# Substitutions in an antibody Fv designed against Sm D2

The target was small nuclear ribonucleoprotein Sm D2 from Lotharella.

Target sequence (residues cited without a prefix): MDDNNSKFGSGPFILLKKSLTASAKIYVLTNDHHKFTGYLRSFDKHCNLIIENVTEIWHEKKKNNKKIITKEKYSPIIFLRGDTIIIVSKFHAN

Starting Fv (heavy chain H: and light chain L:, each numbered sequentially): VH: DVHLQESGPGLVKPSQSLSLTCYVTGYSITSYAYWTWIRQFPGNKLEWMGYILSSGYTLYNPSLKNRISITRDTSKNQFFLKLNSVTAEDTASYYCAAPSPDDILAMKYWGQGTTLTVSS VL: QIVLTQSPAIMSASPGEKVTLTCSASSTIYTSAFYWYQQKPGSSPKLWIYSTSNLASGVPARFSGSGSGTSYSLTISSLEAEDGASYFCHQLYRSLSTFGGGTKLEIK

Structure prediction before any mutation:
């Protein structure tokens, strides 16, 4: 019953396969510390991802006063390169 | 391997719409990551026009978003390009393309291309 | 939108010469999402180098790619007559794909 899980072999591929099948919302953290949430539509063996209805959140530091600003951007579709990904997990609203 | 072949009218008058078909064999268009249209102008410049995902969602080059439509017919294993209100600037060779299954960001499969001329 | 600039637009070289083609990006791009395509007259583009430095299947070992940030290059260590073609750089960022204007490499 889980023959397809063995094809992908390890943690993130198992989660990605289950998320794709369920059309589930995922969370992605990239190495530039950007956070993405959205619906997984495709992935490959390099963990490259196509995600839809994406909210992107990151933080910027203003040079002059060291204040941290939270930025947010909506994108209908985002392509993410697998080697930039630190974490992929199931999305939790809290 | 995926095989792609473009088909279209060759000549279109200004202000009309161009319509192109991409015939896909060797793979189902609903099982691949996405399908794309790319055009090449007479000076050799390449321009990405848009994607249609396996789910049917589309994403267009912002420079074309008010004129472009990409659609598909899953029963015929074909996808289509429509570009409205064409001008001479739209004269180009038009390619359909698809990514590598091993790297969904790389355009591995390309059709032969079809030349479309916009002329009065 | 990220702009890729290739210079020169036309380059001539003789067999046996080392040739370097350059591609500059208007802002930092991911090296893993940077590609080169070779196109011969009358043919469609062909994936040549993927992820900055990896040769596509069938590409001769005399080709190499390098770069990071905003500066990328394709190098042919010893030019052969069959290498005459146009070469295009390509990047994908977020969901927007852009190509460079191309460099036509002519064999003397």
């Amino acid at each position: 019953m889980d023959d397809n899980n063995s094809k992908f072999g390890s943690g993130p591929f198992i989660l990605l396969k289950k998320s794709l099948t369920a059309s589930a919302k995922i969370y992605v953290l990239t190495n530039d510390h950007h956070k993405f949430t959205g619906y997984l539509r495709s992935f490959d063996k390099h963990c490259n991802l196509i995600i839809e209805n994406v909210t992107e959140i990151w933080h910027e530091k203003k040079k002059n006063n060291k204040k941290i600003i939270t930025k947010e951007k909506y994108s209908p579709i985002i392509f993410l390169r697998g080697d930039t990904i630190i974490i992929v997990s199931k999305f939790h609203a809290n | 391997d995926v095989h792609l072949q473009e088909s279209g009218p060759g000549l279109v008058k200004p202000s009309q719409s161009l319509s192109l078909t991409c015939y896909v064999t060797g793979y189902s268009i609903t099982s691949y990551a996405y399908w794309t249209w790319i055009r090449q102008f007479p000076g050799n410049k390449l321009e990405w026009m848009g994607y249609i995902l396996s789910s049917g969602y589309t994403l267009y080059n912002p420079s074309l978003k008010n004129r472009i439509s990409i659609t598909r017919d899953t029963s015929k294993n074909q996808f289509f390009l429509k570009l409205n209100s064409v001008t001479a600037e739209d004269t180009a060779s038009y390619y359909c393309a698809a990514p590598s299954p091993d790297d969904i960001l790389a355009m591995k499969y390309w059709g032969q291309g079809t030349t479309l001329t916009v002329s009065s | 939108q990220i702009v890729l600039t290739q210079s020169p637009a036309i380059m001539s070289a003789s067999p046996g010469e080392k040739v370097t083609l350059t591609c500059s990006a208007s802002s930092t791009i991911y090296t893993s999402a940077f590609y080169w395509y070779q196109q011969k007259p009358g043919s469609s583009p062909k994936l040549w180098i993927y992820s900055t430095s990896n040769l596509a299947s069938g590409v001769p070992a005399r080709f190499s790619g390098s770069g990071s940030g905003t500066s990328y290059s394709l190098t042919i260590s010893s030019l052969e007559a069959e290498d005459g073609a146009s070469y295009f750089c390509h990047q994908l960022y977020r969901s927007l794909s852009t190509f460079g204007g191309g460099t036509k490499l002519e064999i003397k």

All structures and binding effects described here were computed, and none was measured.

## CDR-H2 and CDR-H3 beside E52 and K45

H:S55L lowered predicted affinity relative to the starting design, the initial baseline. In CDR-H2, the serine had formed a hydrogen bond with target E52. The mutant could not be placed reliably on the target, but leucine has no hydroxyl and presumably forfeited that bond.

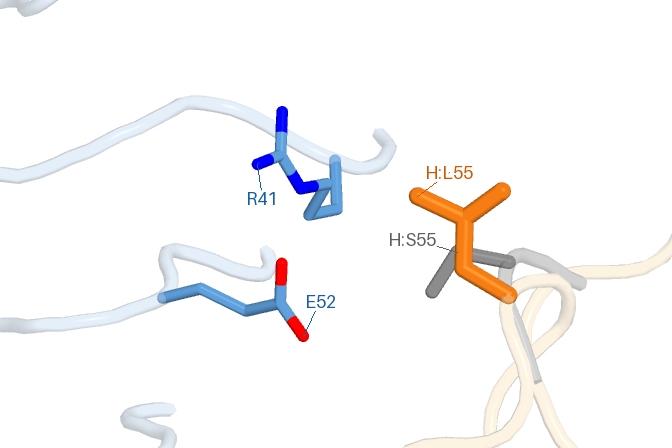
H:S55L beside target R41 and E52, with the old side chain in gray, the new one in orange and target residues in blue. Each close-up shows one of several predicted models, with close polar atoms joined by dashes; the discussion ignores those that don't recur across predictions.

Owing to H:D102M, the complex was predicted to weaken. This CDR-H3 aspartate had lain against target K45 in a salt bridge and made a backbone hydrogen bond to H46. The methionine's position was uncertain, although loss of the negative charge beside K45 was a plausible cause. The aspartate was kept.

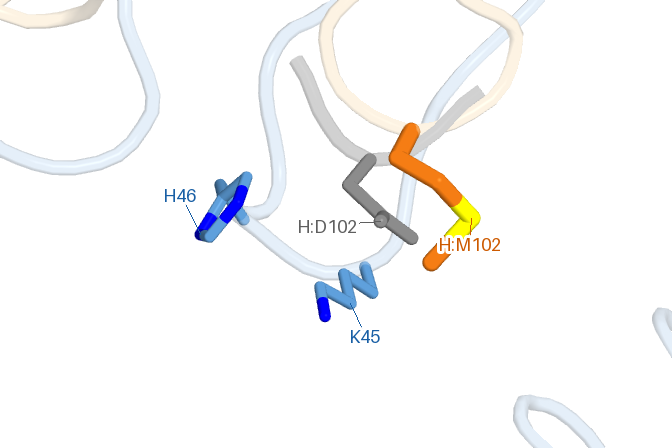
H:D102M with target K45 and H46.

Predicted affinity after H:Y57F+H:T58R was essentially unchanged, and neither substitution was adopted. H:F57 rested against target E52 as the tyrosine had and also reached I77, suggesting that the hydroxyl was dispensable. Neither threonine nor arginine at the next CDR-H2 position engaged the target consistently.

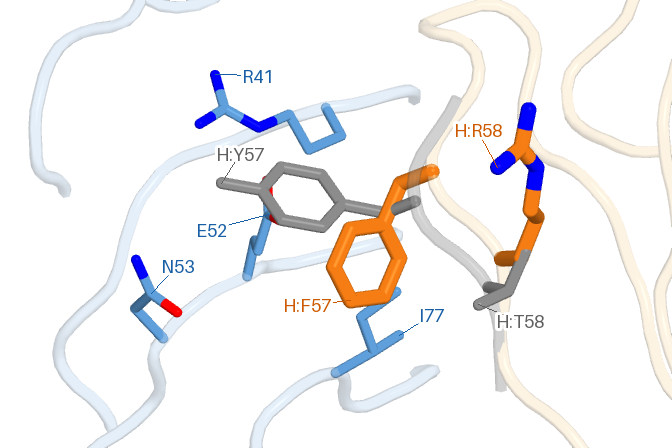
H:Y57F+H:T58R with target R41, E52, N53 and I77.

## Contacts around S42, I50 and R81

H:A33H+L:S32T improved predicted affinity and became the baseline. In CDR-H1, alanine had only grazed target S42 and I50, whereas the longer, polar histidine lay against S42 and hydrogen-bonded to it. In CDR-L1, threonine preserved the serine's side-chain hydrogen bonds to R81 and D83, but not its backbone bond to R81. Elsewhere, H:I104 gained contact with F43 and H:L105 lost contact with R81. The S42 bond offered a likely explanation, though neither substitution was tested alone.

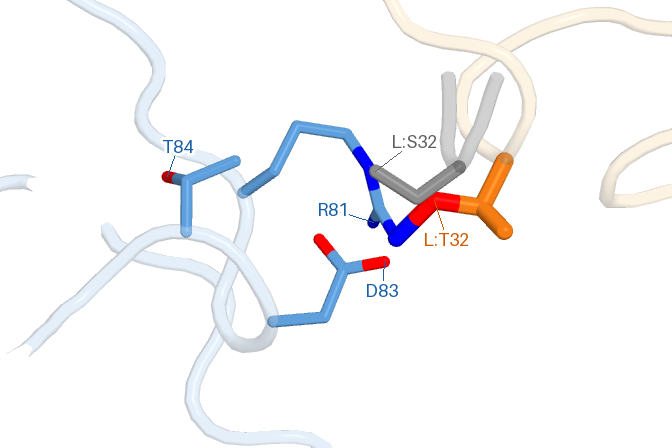
L:S32T with target R81, D83 and T84.

With H:D103S+L:R94K, the modelled complex weakened greatly, and the pair was discarded. H:D103 had sat near the like-charged target D44. L:R94, in CDR-L3, had formed salt bridges with D32 and E56, contacted F36 and I78, and shared a main-chain hydrogen bond with F79. Lysine may have been unable to replace the broad guanidinium group, but no dependable arrangement emerged, and either substitution could have been responsible.

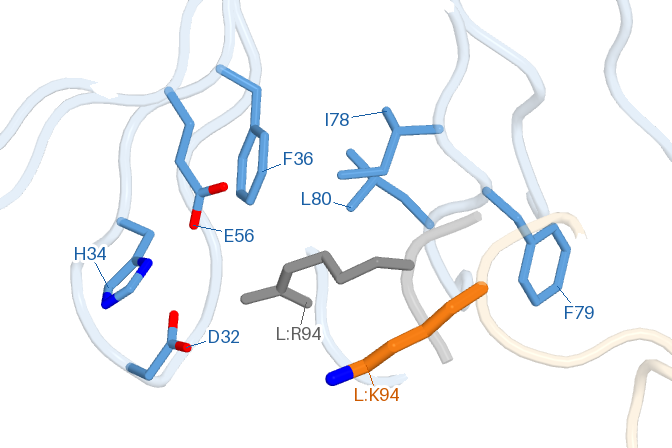
L:R94K with target D32, F36, E56, I78 and F79.

Computed affinity after H:Y34W+H:S55L was reduced, and the baseline stood. H:Y34, in CDR-H1, had covered the hydrophobic target residues I50 and F79, while H:S55 had bonded to E52. The mutant's binding geometry was unresolved. Because H:S55L had already been unfavorable alone, this result said little about the tryptophan.

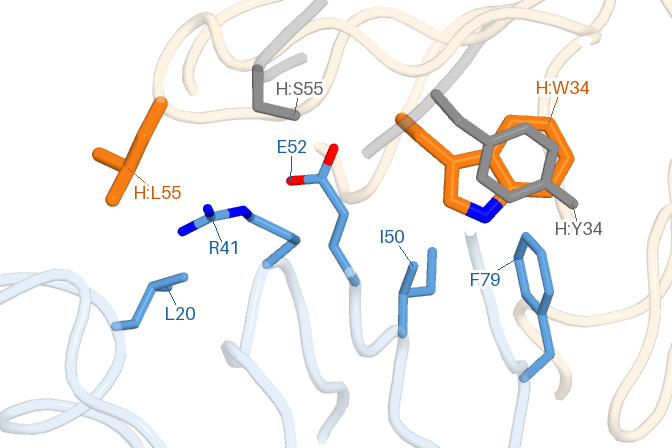
H:Y34W+H:S55L with target R41, I50, E52 and F79.

H:L53I+H:A106R+L:S95A raised predicted affinity, and all three substitutions were carried forward. In CDR-H2, isoleucine met the same target residues as leucine: R41, I50 and I77. H:R106, like the alanine before it in CDR-H3, made no lasting contact, and L:A95 in CDR-L3 only skimmed the target. Nearby, H:S54 gained a hydrogen bond to the R41 backbone, and H:D103 touched H46 and bonded to N48, while H:I104 left F43. The benefit may therefore have been indirect and could not be assigned to one substitution.

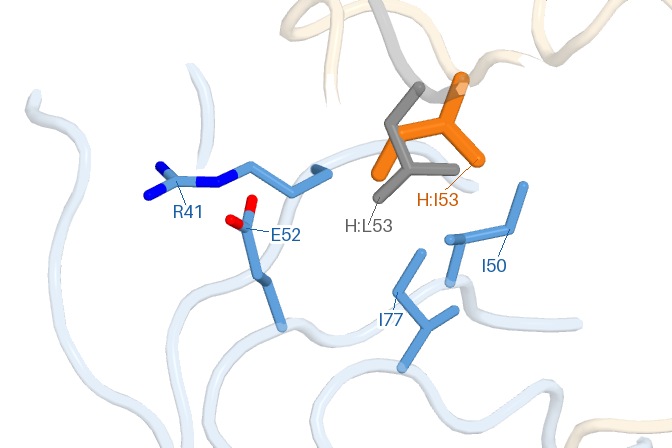
H:L53I with target R41, I50, E52 and I77.

## The F79 surface and its rim

Owing to H:L105F+L:L92I, the complex was predicted to weaken sharply, and the pair was rejected. Both leucines had rested on target F79, H:L105 from CDR-H3 and L:L92 from CDR-L3, and H:L105 had also met N48 and R81. No reliable placement was obtained. Reshaping two side chains around the same ring may have spoiled their fit.

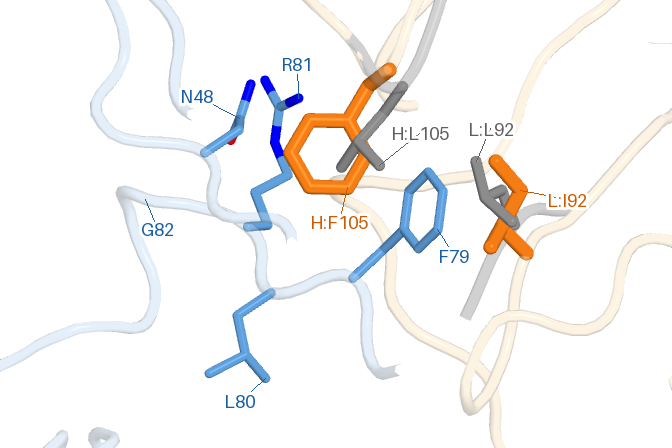
H:L105F+L:L92I superimposed on the baseline pose, with target N48, F79, L80 and R81.

Predicted affinity after H:L105F alone was greatly improved, and this mutant became the baseline. Phenylalanine kept the contacts with target N48, F79 and R81 and extended to L80, although H:D103 lost its hydrogen bond to N48. The larger, flat ring probably filled this site more completely. By inference, the preceding loss arose from L:L92I, either by itself or in combination with the phenylalanine.

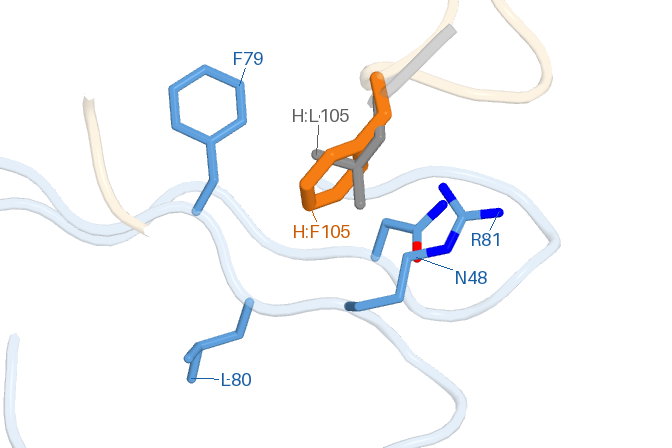
H:L105F with target N48, F79, L80 and R81.

H:Y34W+H:S55L+L:Y30R fell far below the new baseline in predicted affinity and was dropped. H:Y34 had contacted target I50 and F79, H:S55 had touched R41 and bonded to E52, and L:Y30 in CDR-L1 had lain against R81 and T84. An arginine beside R81 might have added charge repulsion to the cost of H:S55L, but the mutant's contacts could not be established.

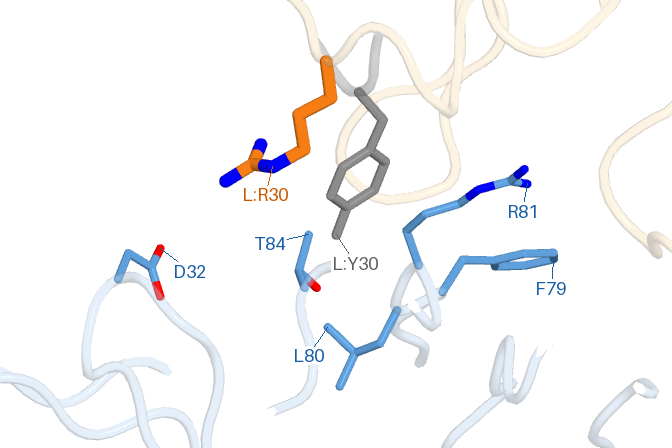
L:Y30R superimposed on the baseline pose, with target D32, R81 and T84.

With H:Y34W alone, the modelled complex weakened, so tyrosine was retained. Tryptophan stayed on target F79 but no longer met I50. H:D103 gave up its salt bridge with R81 and gained a hydrogen bond to N48, while F79 lost contact with H:I104 and gained it with L:A95. The bulkier ring appeared to disturb the neighboring CDR-H3 contacts.

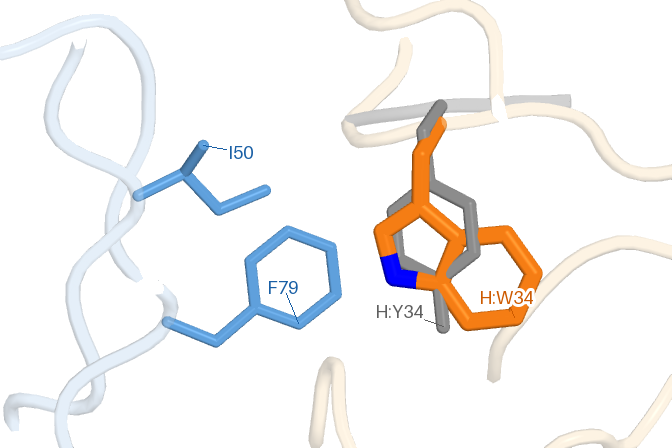
H:Y34W with target I50 and F79.

Computed affinity after H:S55L, now made in the current baseline, was severely reduced. The serine had fitted against target R41 while bonding to E52, and the leucine mutant again lacked a trustworthy bound arrangement. Losses in two backgrounds suggested that a bulky hydrophobic group was poorly suited between these charged residues. Serine was kept.

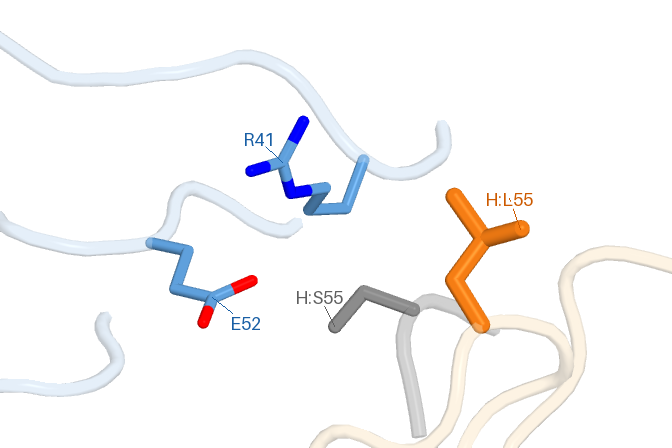
H:S55L superimposed on the baseline pose, with target R41 and E52.

H:W35L+L:Y30R diminished predicted affinity and was not adopted. L:R30 kept the contact with target T84 and hydrogen-bonded to N31, but left R81. Neither H:W35 nor its replacement in CDR-H1 engaged the target steadily. Despite some gains elsewhere, H:Y34 lost I50, H:D103 lost its R81 salt bridge, and L:R94 lost its main-chain bond to F79. Either substitution could have caused these dispersed changes.

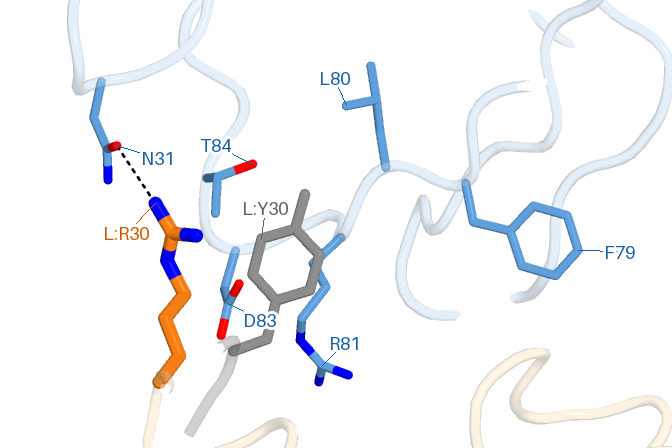
L:Y30R with target N31, R81 and T84.

## Loops facing R41–I50 and P76–R81

Owing to H:D102Q+L:A33W+L:R94Y, the complex was predicted to weaken greatly, and the baseline was kept. The substitutions removed the charges that had paired H:D102 with target K45 and L:R94 with E56. They also put a large ring in CDR-L1 where L:A33 had fitted against R81. Lost salt bridges and crowding were both plausible causes, but the mutant could not be positioned with confidence.

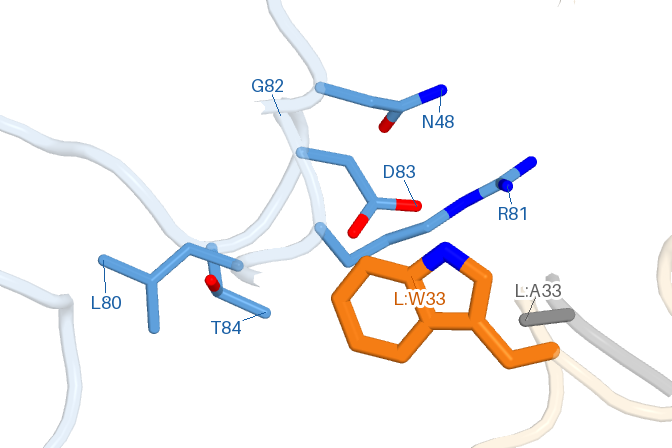
L:A33W superimposed on the baseline pose, with target N48, R81, G82 and D83.

Predicted affinity after H:Y51A+H:S55Q+L:L92F was reduced, and the mutant was set aside. Truncating H:Y51 in CDR-H2 removed its contacts with target I77 and F79. H:Q55 bonded to the R41 backbone instead of E52, while H:S54 lost its own bond to that backbone. L:F92 remained on F79. Lost aromatic packing and the missing E52 bond may both have contributed.

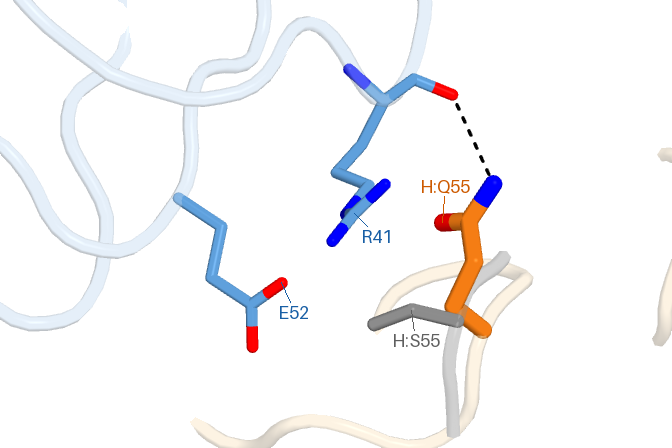
H:S55Q with target R41 and E52.

H:H33L+H:S55G+H:F105L left predicted affinity far below the baseline and was discarded. H:L33 and H:G55 made no persistent target contact, giving up the hydrogen bonds to S42 and E52, and H:L105 no longer reached L80. L:T32 also lost its bond to D83. The outcome agreed with the earlier preference for H:S55 and H:F105, without isolating the contribution of the histidine.

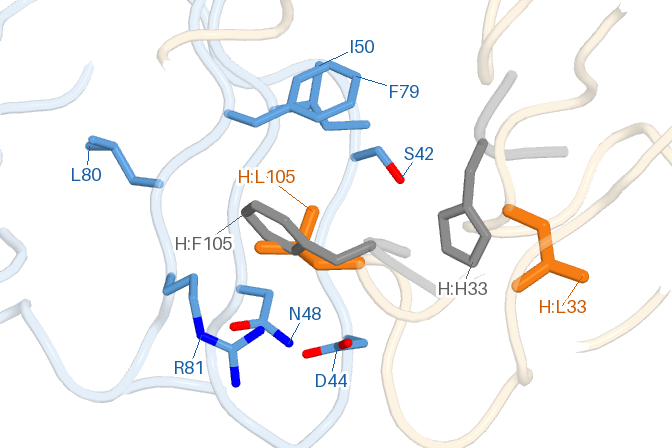
H:H33L+H:F105L with target S42, N48, F79, L80 and R81.

With H:W35L alone, the modelled complex weakened, and tryptophan was retained. Neither side chain had a stable contact with the target, so direct interactions did not explain the result. Although other contacts formed, H:Y34 lost I50, and H:D102 and H:D103 lost their salt bridges with K45 and R81, respectively. The tryptophan may have supported the loops from within the antibody, and its removal could also have accounted for the loss with H:W35L+L:Y30R.

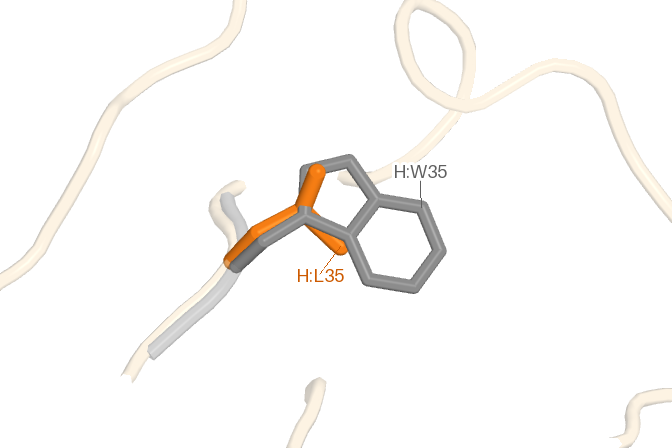
H:W35L, with no target residue near enough to be drawn.

Computed affinity after H:L59I+H:F105R was greatly reduced, and the baseline stood. In CDR-H2, isoleucine met target I77, whereas leucine had only brushed P76. H:R105 lost the phenylalanine's contacts with N48, F79 and L80 and placed a positive charge beside R81, whose salt bridge with H:D103 disappeared. Lost packing and repulsion made the arginine the likelier cause, although it was not tested alone.

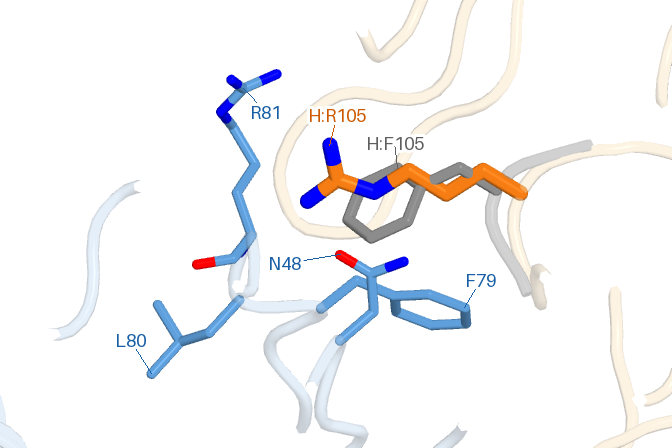
H:F105R with target N48, F79, L80 and R81.

## The interface as a whole

The best design carried H:A33H+H:L53I+H:L105F+H:A106R+L:S32T+L:S95A. Its predicted affinity was far above that of the starting Fv, and its interface was modelled with confidence.

Final Fv: VH: DVHLQESGPGLVKPSQSLSLTCYVTGYSITSYHYWTWIRQFPGNKLEWMGYIISSGYTLYNPSLKNRISITRDTSKNQFFLKLNSVTAEDTASYYCAAPSPDDIFRMKYWGQGTTLTVSS VL: QIVLTQSPAIMSASPGEKVTLTCSASSTIYTTAFYWYQQKPGSSPKLWIYSTSNLASGVPARFSGSGSGTSYSLTISSLEAEDGASYFCHQLYRALSTFGGGTKLEIK

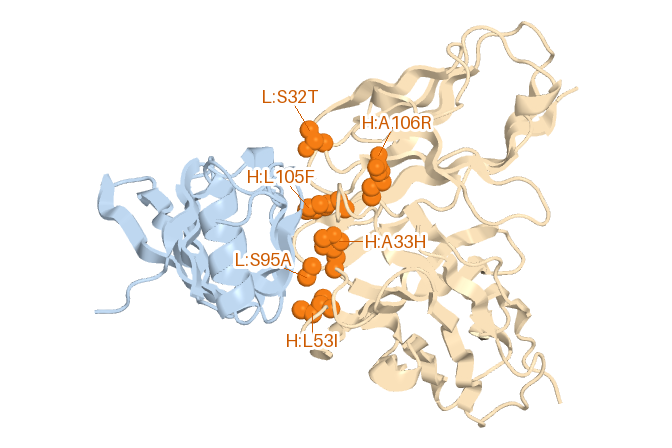
The final complex, with the target in pale blue, the binder in pale orange and side chains that differ from the start as orange spheres.

The predictions favored closely fitted hydrophobic and aromatic side chains over target I50, I77 and F79, supplied by H:Y34, H:Y51, H:I53, H:I104, H:F105 and L:L92. The clearest gain from a single substitution came from H:F105, whose ring spanned N48, F79, L80 and R81. Greater bulk was not generally favored, since H:Y34 fared better than tryptophan.

Around this center, the predictions favored complementary polar groups, most clearly the small hydroxyl side chain of H:S55 for E52 and the acidic H:D102 for K45. The best design also paired H:H33 with S42, H:D103 with R81, L:T32 with R81 and D83, and L:R94 with E56, although these positions were varied only in combinations.

The changes to avoid, according to the predictions, were hydrophobic replacements of H:S55 or H:D102 and leucine in place of H:W35, even though that tryptophan lay outside the contact surface. Evidence from combined substitutions also argued against L:L92I alongside H:F105, and against replacing that phenylalanine with a positive charge next to target R81.